Designing a nanobody against a halobacterial nuclear transport factor 2 family protein

Target, a nuclear transport factor 2 family protein from Halobacteria: MPEISIEENCGNSPRKQFLSDFCVAFCERNEEAILSMLTDDVRLAIIGEKTLEGRQSVVDSIDLFVEGVSEITVENIITHGDTAAVNGVINDDSGDTHAFCEIFTFEGHTKDANIKSIDSFVIEMV

Starting nanobody binder, numbered sequentially like the target: QVQLVESGGGLVQAGGSLRLSCAASGSDLSLRLPGWYRQAPGKQRELVAAIRIAGFIKYADSVKGRFTLSRDNAKNTVYLQMNSLKPEDTAVYYCNVTGRGSYWGQGTQVTVSS

Structure prediction before any mutation:
């Protein structure tokens, strides 16, 4: 399982804490938690690769994000309205490093709003 | 139960091409990270090509530009197109799938004659 490190400022609002918990749930492969945080019709796009539709499709695909990963560092979480960004670094078991940025859209502005879409951008760092 | 069946190996002259196939049952490859490894006699098994996170494909330096990994999700099959083959490519080639367990095929022999 990946070790996850989250920078100090990433939990200083309810929505930032929600996204921090989402990242942790993925690293733990906590399917129940992930399902509870997504809308029924969520869209997750792995930019340049494929798009996943629906909560179950996202859960069925957890390994595409965490398999072979030794460490994930969440550097920043930025929120504004019903949109947020999370960025950081992924280190894999073979010593390769990737930078990532994920753009989230929520179904509304409330603290209870679930994630409606995710655009995941990953760049290999040589 | 996950099963992986490799095919497409054989004897080929240097400079030739082969296409390996790995058909999976009991696991949906579109949800996993399949790859190809090889082992020559007396050597350790080594990565040839594998799908990584975000769909990146990692190739061994020795095969870059000559080998291409691809997959057909409708057939639940991953392929390795091997061009410009060299005697050094002679090995048993194994399909591997990781995620909820690690699974290996039985291997297929590739022999490249000079």
């Amino acid at each position: 399982m990946p070790e996850i490190s989250i920078e100090e400022n990433c939990g200083n609002s309810p929505r930032k804490q929600f996204l921090s918990d989402f990242c942790v749930a993925f690293c733990e492969r906590n399917e129940e938690a992930i399902l509870s945080m997504l809308t029924d019709d969520v869209r997750l796009a792995i930019i340049g690769e494929k798009t996943l539709e629906g909560r179950q499709s996202v859960v069925d695909s957890i390994d595409l994000f965490v398999e072979g990963v030794s460490e994930i560092t969440v550097e920043n979480i930025i929120t504004h309205g019903d949109t947020a960004a999370v960025n950081g670094v992924i280190n894999d078991d073979s010593g390769d490093t990737h930078a990532f940025c994920e753009i989230f859209t929520f179904e509304g502005h409330t603290k209870d709003a679930n994630i409606k879409s995710i655009d995941s951008f990953v760049i290999e760092m040589v | 139960q996950v099963q992986l069946v490799e095919s497409g190996g054989g004897l080929v002259q240097a400079g030739g091409s082969l296409r390996l196939s790995c058909a999976a049952s009991g696991s949906d490859l579109s949800l996993r990270l399949p790859g190809w490894y090889r082992q020559a006699p007396g050597k350790q098994r080594e990565l040839v090509a594998a799908i990584r996170i975000a769909g990146f494909i990692k190739y061994a330096d020795s095969v870059k530009g000559r080998f291409t990994l691809s997959r057909d999700n409708a057939k639940n099959t991953v392929y390795l197109q091997m061009n410009s083959l060299k005697p050094e490519d002679t090995a048993v080639y194994y399909c591997n799938v990781t995620g909820r367990g690690s699974y290996w095929g039985q291997g297929t022999q590739v022999t490249v004659s000079s």

All structures and outcomes here are computed rather than measured, and changes in binding reflect how a prediction model rates each variant's interface.

What do I53L and R100K do to the starting design? The binder's Ile53, in CDR2, rests against target Phe65, Val69 and Ile90. Its Arg100, in CDR3, forms a salt bridge with target Glu31 and a backbone hydrogen bond with Asp63.

Result: The variant comes out behind in the prediction. Lys100 keeps both interactions, while Leu53 trades Phe65 and Val69 for the target's His98. Leucine may fit this hydrophobic patch less well, though either replacement could be responsible.

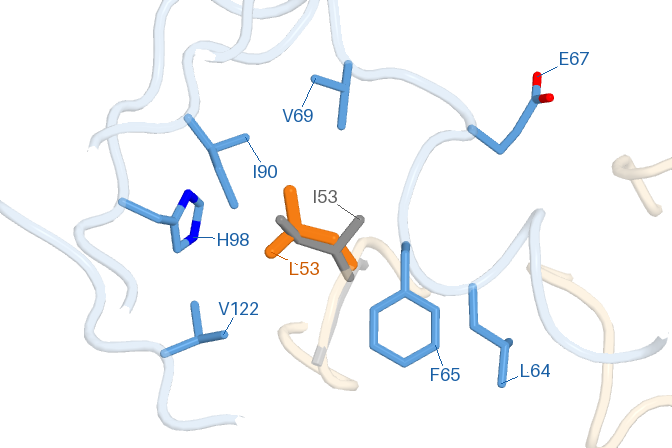
I53L near target Phe65, Val69, Ile90 and His98, with the old side chain gray, the new one orange and target residues blue. In every panel, a dashed line is a polar contact in that particular model; only those that persist from model to model count as bonds in the text.

How does the starting design respond to L33H and F56N? Leu33, in CDR1, touches the target's Leu64 and Glu67, and Phe56, in CDR2, covers its His98, Val122, Ile123 and Glu124.

Result: The pair is predicted to be severely damaging. The model cannot place the binder reliably, so the new contacts are unknown. Asparagine may be too small and polar to stand in for a ring.

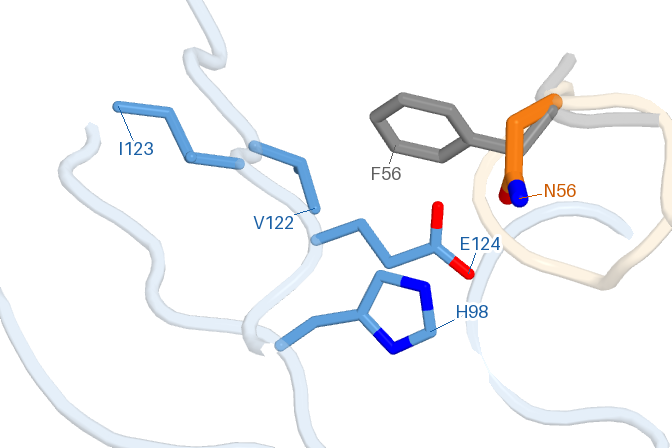
F56N, overlaid on the earlier design's pose, beside target His98 and Val122 to Glu124.

What about L31N, L33S and T98Y? In CDR1, Leu31 lies against target Asp60 and Ser61, and Leu33 against Leu64 and Glu67. Thr98, in CDR3, also touches Glu67.

Result: The calculation strongly disfavors this variant. Asn31 hydrogen-bonds to the Asp60 backbone and Tyr98 reaches target Gly68 and Asp93, but Ser33 gives up Leu64, and the binder's Phe56 and Arg100 lose contacts too. The new interactions apparently cannot repay the lost packing.

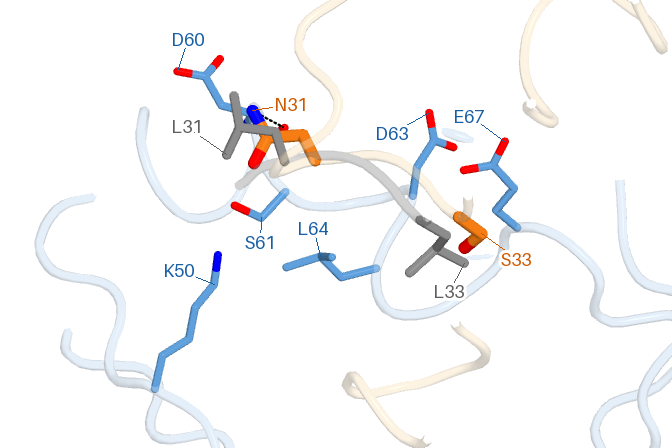
L31N and L33S beside target Asp60, Ser61, Leu64 and Glu67.

How do L33H, G55Y and T98K compare with the starting design? Leu33 contacts the target's Leu64 and Glu67, Gly55 in CDR2 only grazes its Glu49, and Thr98 meets Glu67.

Result: This variant is favored by the calculation and becomes the running best. His33 keeps its neighbors and adds a hydrogen bond to the Leu64 backbone, Tyr55 lies against Ile46 and Glu49, and Lys98 stays on Glu67. The binder's Arg52, in CDR2, gains a salt bridge with target Asp92. Putting a ring where there was no side chain plausibly helps, although the replacements share the credit.

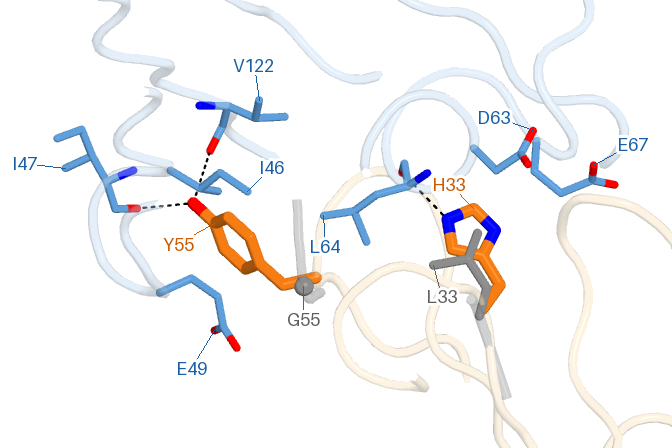
L33H and G55Y among target Ile46, Glu49, Leu64 and Glu67.

What happens on adding S30D, R32T and I53V? In CDR1, Ser30 hydrogen-bonds to target Lys50, and Arg32 to the Asp60 backbone. Ile53 now touches target Val69, Ile90, Asp92 and His98.

Result: The combination comes out ahead in the prediction and is carried forward. Asp30 forms a salt bridge with Lys50, Thr32 merely brushes Leu64, and Val53 retains Ile90 and His98. The binder's His33 also gains a hydrogen bond to Glu67. These polar gains may outweigh the contacts given up.

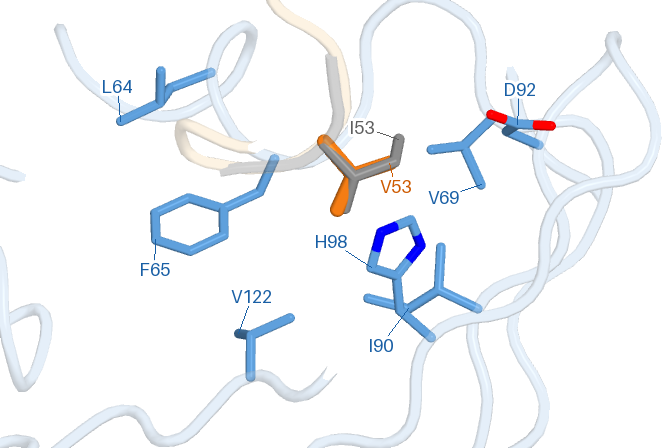
I53V near target Val69, Ile90, Asp92 and His98.

How do H33R and K98T fare against this running best? His33 packs and hydrogen-bonds with target Leu64 and Glu67, and Lys98 leans on Glu67.

Result: The variant is far inferior by the score. Arg33 bonds to the backbone of Asp63, Leu64 and Glu67, but Thr98 hardly reaches Glu67, and the binder's Arg52 loses its links to target Gly68 and Asp93. The extra backbone bonds may come at the cost of a disturbed fit nearby.

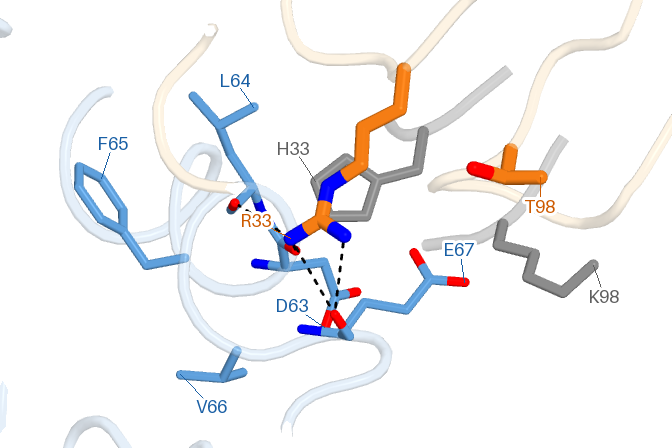
H33R and K98T beside target Asp63, Leu64 and Glu67.

What follows from H33Q, A54S and R100H? His33 holds target Leu64 and Glu67, and Ala54, in CDR2, shares a backbone hydrogen bond with Leu64. Arg100 forms salt bridges with target Glu31 and Asp63, despite the like charge of nearby Arg29.

Result: The calculation disfavors the set. Gln33 makes backbone bonds but no longer packs against Leu64, Ser54 adds contact with Phe65 and Val122, and His100 only skims Asp60 and Asp63. The missing salt bridges are a likely cost.

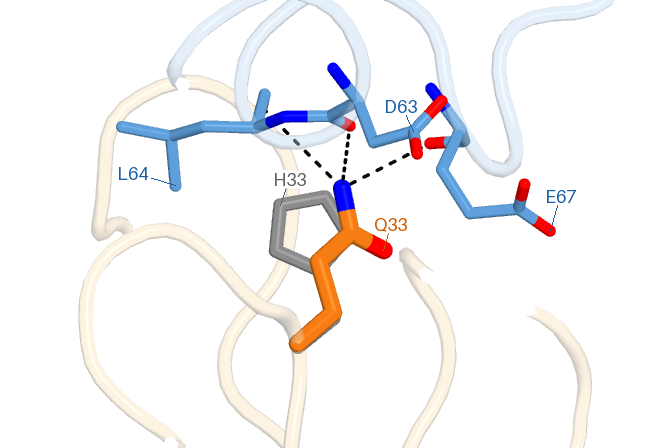
H33Q beside target Asp63, Leu64 and Glu67.

What is the effect of Y55I with K98R? Tyr55 spreads across target Ile46, Glu49, Lys50 and Leu64, while Lys98 touches Glu67.

Result: This pair falls behind the running best in the prediction. Arg98 gains salt bridges with Glu67 and Asp93, but Ile55 keeps only Glu49. Hydrophobicity alone seems insufficient at position 55 without the reach of a ring.

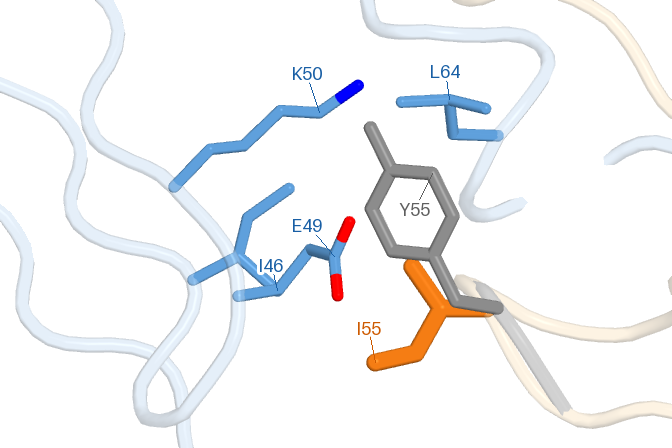
Y55I near target Ile46, Glu49, Lys50 and Leu64.

How does the model treat L31I and R100S? The binder's Leu31 sits against target Leu52 and Asp60, and its Arg100 pairs with target Glu31 and Asp63.

Result: They are predicted to be highly damaging, and no dependable binding arrangement emerges. Serine cannot make salt bridges, and isoleucine's different branching may add to the trouble.

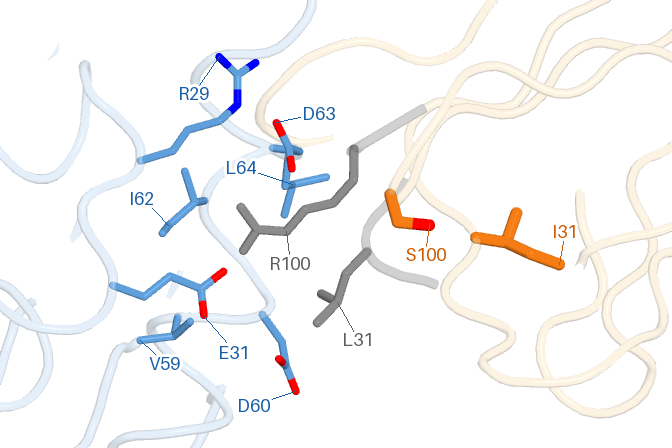
R100S and L31I, overlaid on the earlier design's pose, near target Glu31, Asp60 and Asp63.

What do D30Y, L31G and R100Y bring? Asp30 pairs with the target's Lys50, Leu31 touches its Leu52 and Asp60, and Arg100 bridges its Glu31 and Asp63.

Result: The variant comes out far behind in the prediction, with its placement uncertain. Removing two complementary charges and a packing side chain probably leaves too few anchors.

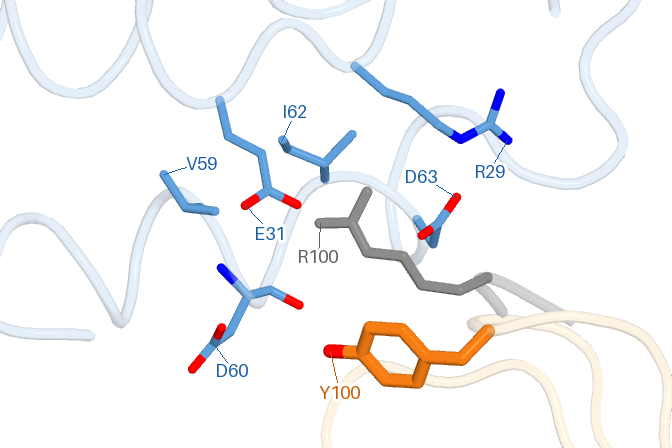
R100Y, overlaid on the earlier design's pose, near target Arg29, Glu31 and Asp63.

Where do D30E, R52Y and Y55R leave the design? Asp30 pairs with target Lys50. Arg52 forms salt bridges with target Asp92 and Asp93 and bonds to the Gly68 backbone, while Tyr55 covers Ile46, Glu49, Lys50 and Leu64.

Result: The calculation heavily disfavors the variant. Glu30 preserves the salt bridge, but Tyr52 merely rests on Asp92 and Arg55 only on Glu49. The ring and the positive charge each seem better suited to their previous positions.

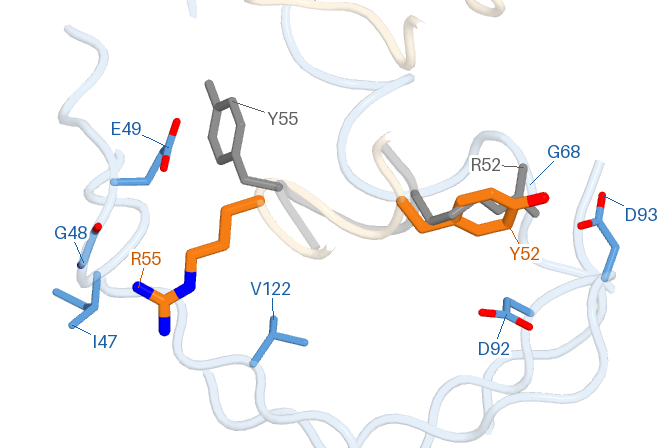
Y55R and R52Y near target Glu49, Gly68, Asp92 and Asp93.

How do Y55G and F56H work out together? Tyr55 spans the target's Ile46, Glu49, Lys50 and Leu64, and Phe56 its His98 and Val122 to Glu124.

Result: By the score, the pair is much inferior. Gly55 scarcely contacts Glu49. His56 stays on Val122 and Ile123 and hydrogen-bonds to the Val122 backbone. Stripping away the tyrosine's broad contact is the likelier cause.

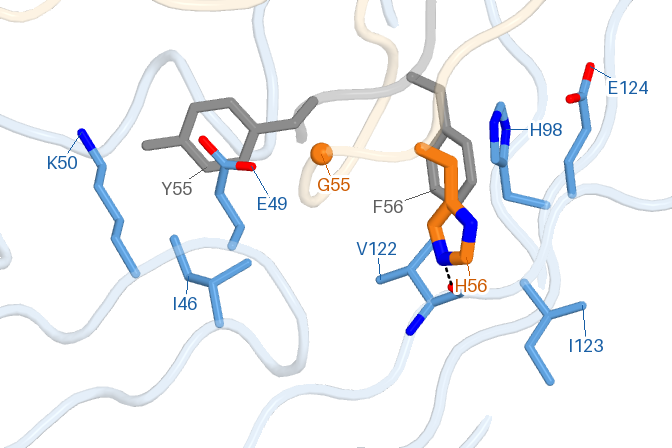
F56H and Y55G near target Ile46, Glu49, Val122 and Ile123.

What about Y55D with K98R? Tyr55 again starts on target Ile46, Glu49, Lys50 and Leu64, and Lys98 on Glu67.

Result: The variant is predicted to be very damaging. Asp55 forms a salt bridge with Lys50 and Arg98 one with Glu67, but the aspartate abandons Ile46 and Leu64 and sits near the negative Glu49. The variant combining Y55I with K98R lost less ground, suggesting that aspartate suits this spot even less than isoleucine.

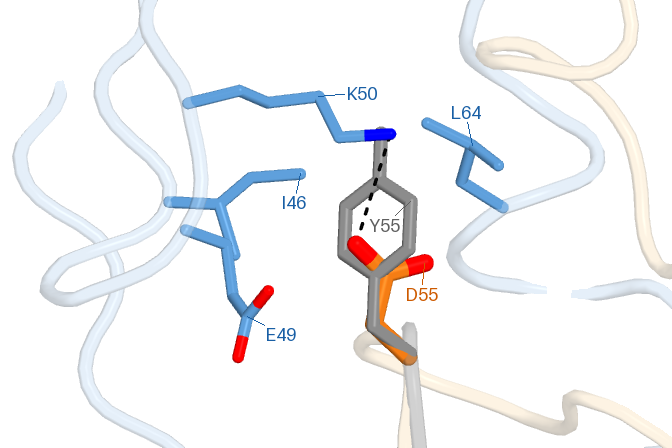
Y55D near target Ile46, Glu49, Lys50 and Leu64.

What comes of L31P, F56L and R100N? Leu31 contacts target Leu52 and Asp60, Phe56 covers target His98 and Val122 to Glu124, and Arg100 pairs with target Glu31 and Asp63.

Result: The prediction puts this variant well behind, by a large margin. Neither Pro31 nor Asn100 keeps a stable contact, Leu56 retains only Val122 and Ile123, and the binder's Asp30 loses its salt bridge. Several anchors appear to weaken at once.

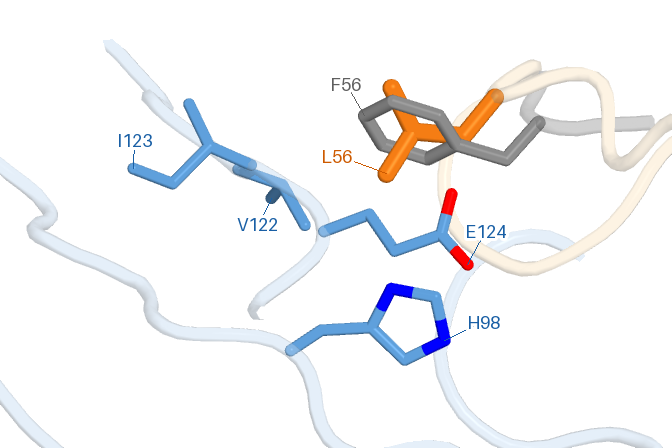
F56L beside target His98 and Val122 to Glu124.

How do T32A, R52Q and K98T compare? Thr32 only brushes target Leu64, Arg52 engages Gly68, Asp92 and Asp93, and Lys98 touches Glu67.

Result: The set is disfavored by the calculation. Ala32 and Thr98 keep much the same contacts, whereas Gln52 makes only glancing ones with Asp92, Ser94 and Asp96. This acidic stretch of the target probably prefers a positive partner.

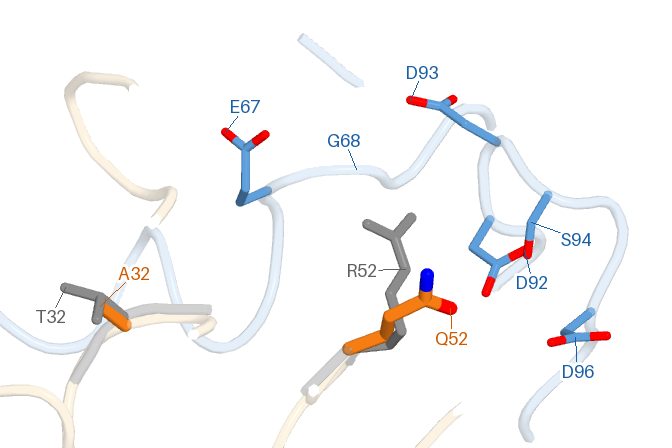
R52Q and T32A, with target Gly68, Asp92, Asp93, Ser94 and Asp96.

What is the effect of V53I with F56H? Val53 touches the target's Ile90 and His98, and Phe56 its His98 and Val122 to Glu124.

Result: The pair is predicted to be advantageous and becomes the running best. Ile53 reaches Phe65, Val69 and Ile90, while His56 lies against His98, Val122 and Ile123 and bonds to the Val122 backbone. Fuller hydrophobic packing and a ring that can hydrogen-bond may both contribute. Since F56H works in this setting, Y55G looks more responsible for the earlier setback.

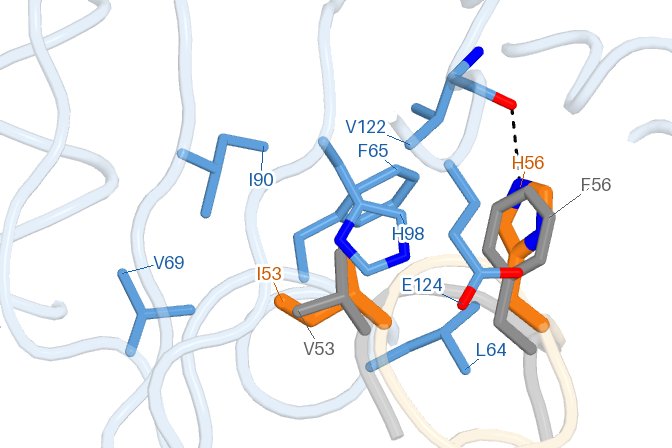
V53I and F56H among target Phe65, Val69, Ile90, His98 and Val122.

How does this running best take Y55V and R100D? Tyr55 still covers target Ile46, Glu49, Lys50 and Leu64, and Arg100 bridges target Glu31 and Asp63.

Result: The variant ranks as far inferior by the score. Val55 touches only Glu49. Asp100 keeps the backbone bond to Asp63 but loses both salt bridges, and its negative charge is presumably unwelcome beside two acids.

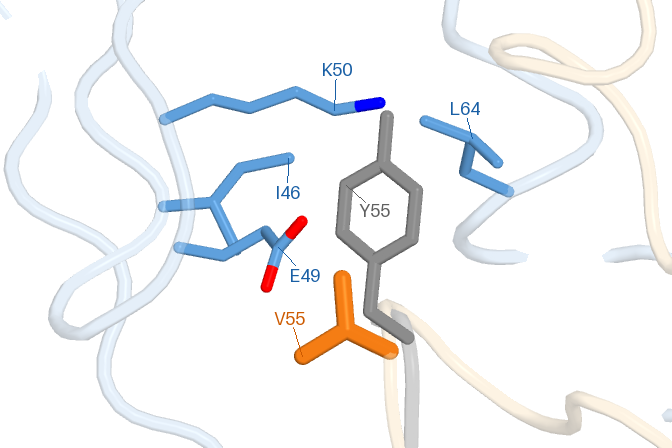
Y55V near target Ile46, Glu49, Lys50 and Leu64.

What happens with A54I, Y55R and R100W? Ala54 nestles against target Phe65 and Val122, its backbone bonded to that of Leu64. Tyr55 lies over the Ile46 patch, and Arg100 pairs with target Glu31 and Asp63.

Result: The calculation strongly disfavors the combination and finds no trustworthy pose. Isoleucine may crowd position 54, but the loss of the tyrosine and arginine could be enough to explain it.

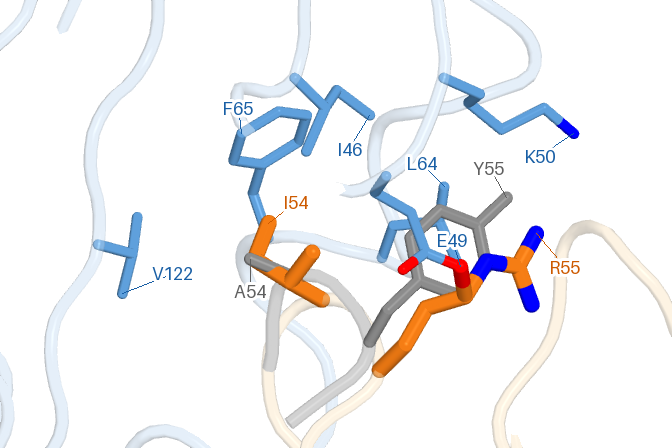
A54I and Y55R, with target Ile46, Glu49, Leu64, Phe65 and Val122.

How do T32F, K58V and R100N fare? Thr32 grazes target Leu64, Lys58 in CDR2 forms a salt bridge with target Asp96, and Arg100 does so with Glu31 and Asp63.

Result: This variant comes out far behind in the prediction. Phe32 adds no real contact, and Val58 and Asn100 hardly touch Asp96 and Asp63, respectively. The lost charge pairing is the likely reason.

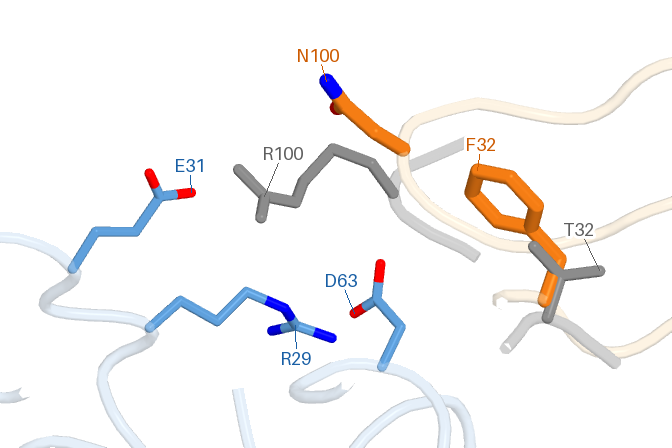
R100N and T32F, with target Arg29, Glu31 and Asp63.

The best design overall carries S30D, R32T, L33H, G55Y, F56H and T98K, with isoleucine restored at position 53. It is far superior to the start by the score, and its interface is predicted with confidence.

Final nanobody: QVQLVESGGGLVQAGGSLRLSCAASGSDLDLTHPGWYRQAPGKQRELVAAIRIAYHIKYADSVKGRFTLSRDNAKNTVYLQMNSLKPEDTAVYYCNVKGRGSYWGQGTQVTVSS

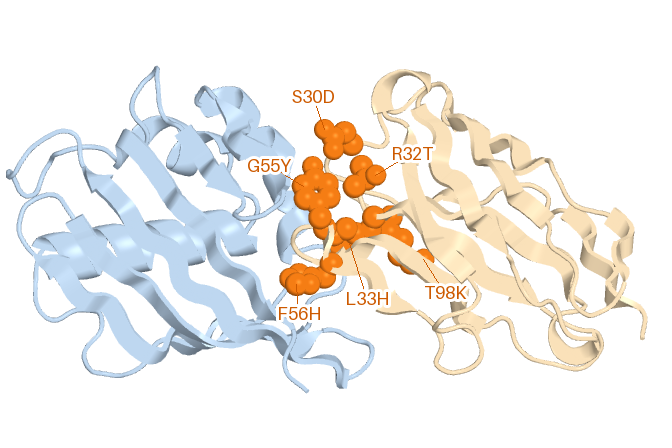
The whole final complex, with the target pale blue, the binder pale orange and the side chains that differ from the start as orange spheres.

The predictions favor a binder that packs closely through CDR2. That means isoleucine at 53 against target Phe65, Val69 and Ile90, a small residue at 54, tyrosine at 55 across Ile46, Glu49, Lys50 and Leu64, and a ring at 56, such as histidine, against Val122. In CDR1, they favor leucine at 31 on target Leu52, Asp60 and Ser61, and histidine at 33 on Leu64 and Glu67. Position 32 contributes little direct contact.

Around this packing, the predictions favor matched charges: the binder's Asp30 with target Lys50, Arg52 with Asp92 and Asp93, Lys58 with Asp96, Lys98 near Glu67, and Arg100 with Glu31 and Asp63. They argue against smaller or charged residues at 55, against replacing Leu31, and against giving up the arginines at 52 and 100. Because every variant combines replacements, these preferences are inferred, and they are firmest for Tyr55 and Arg100, whose replacement repeatedly accompanies weaker predicted binding.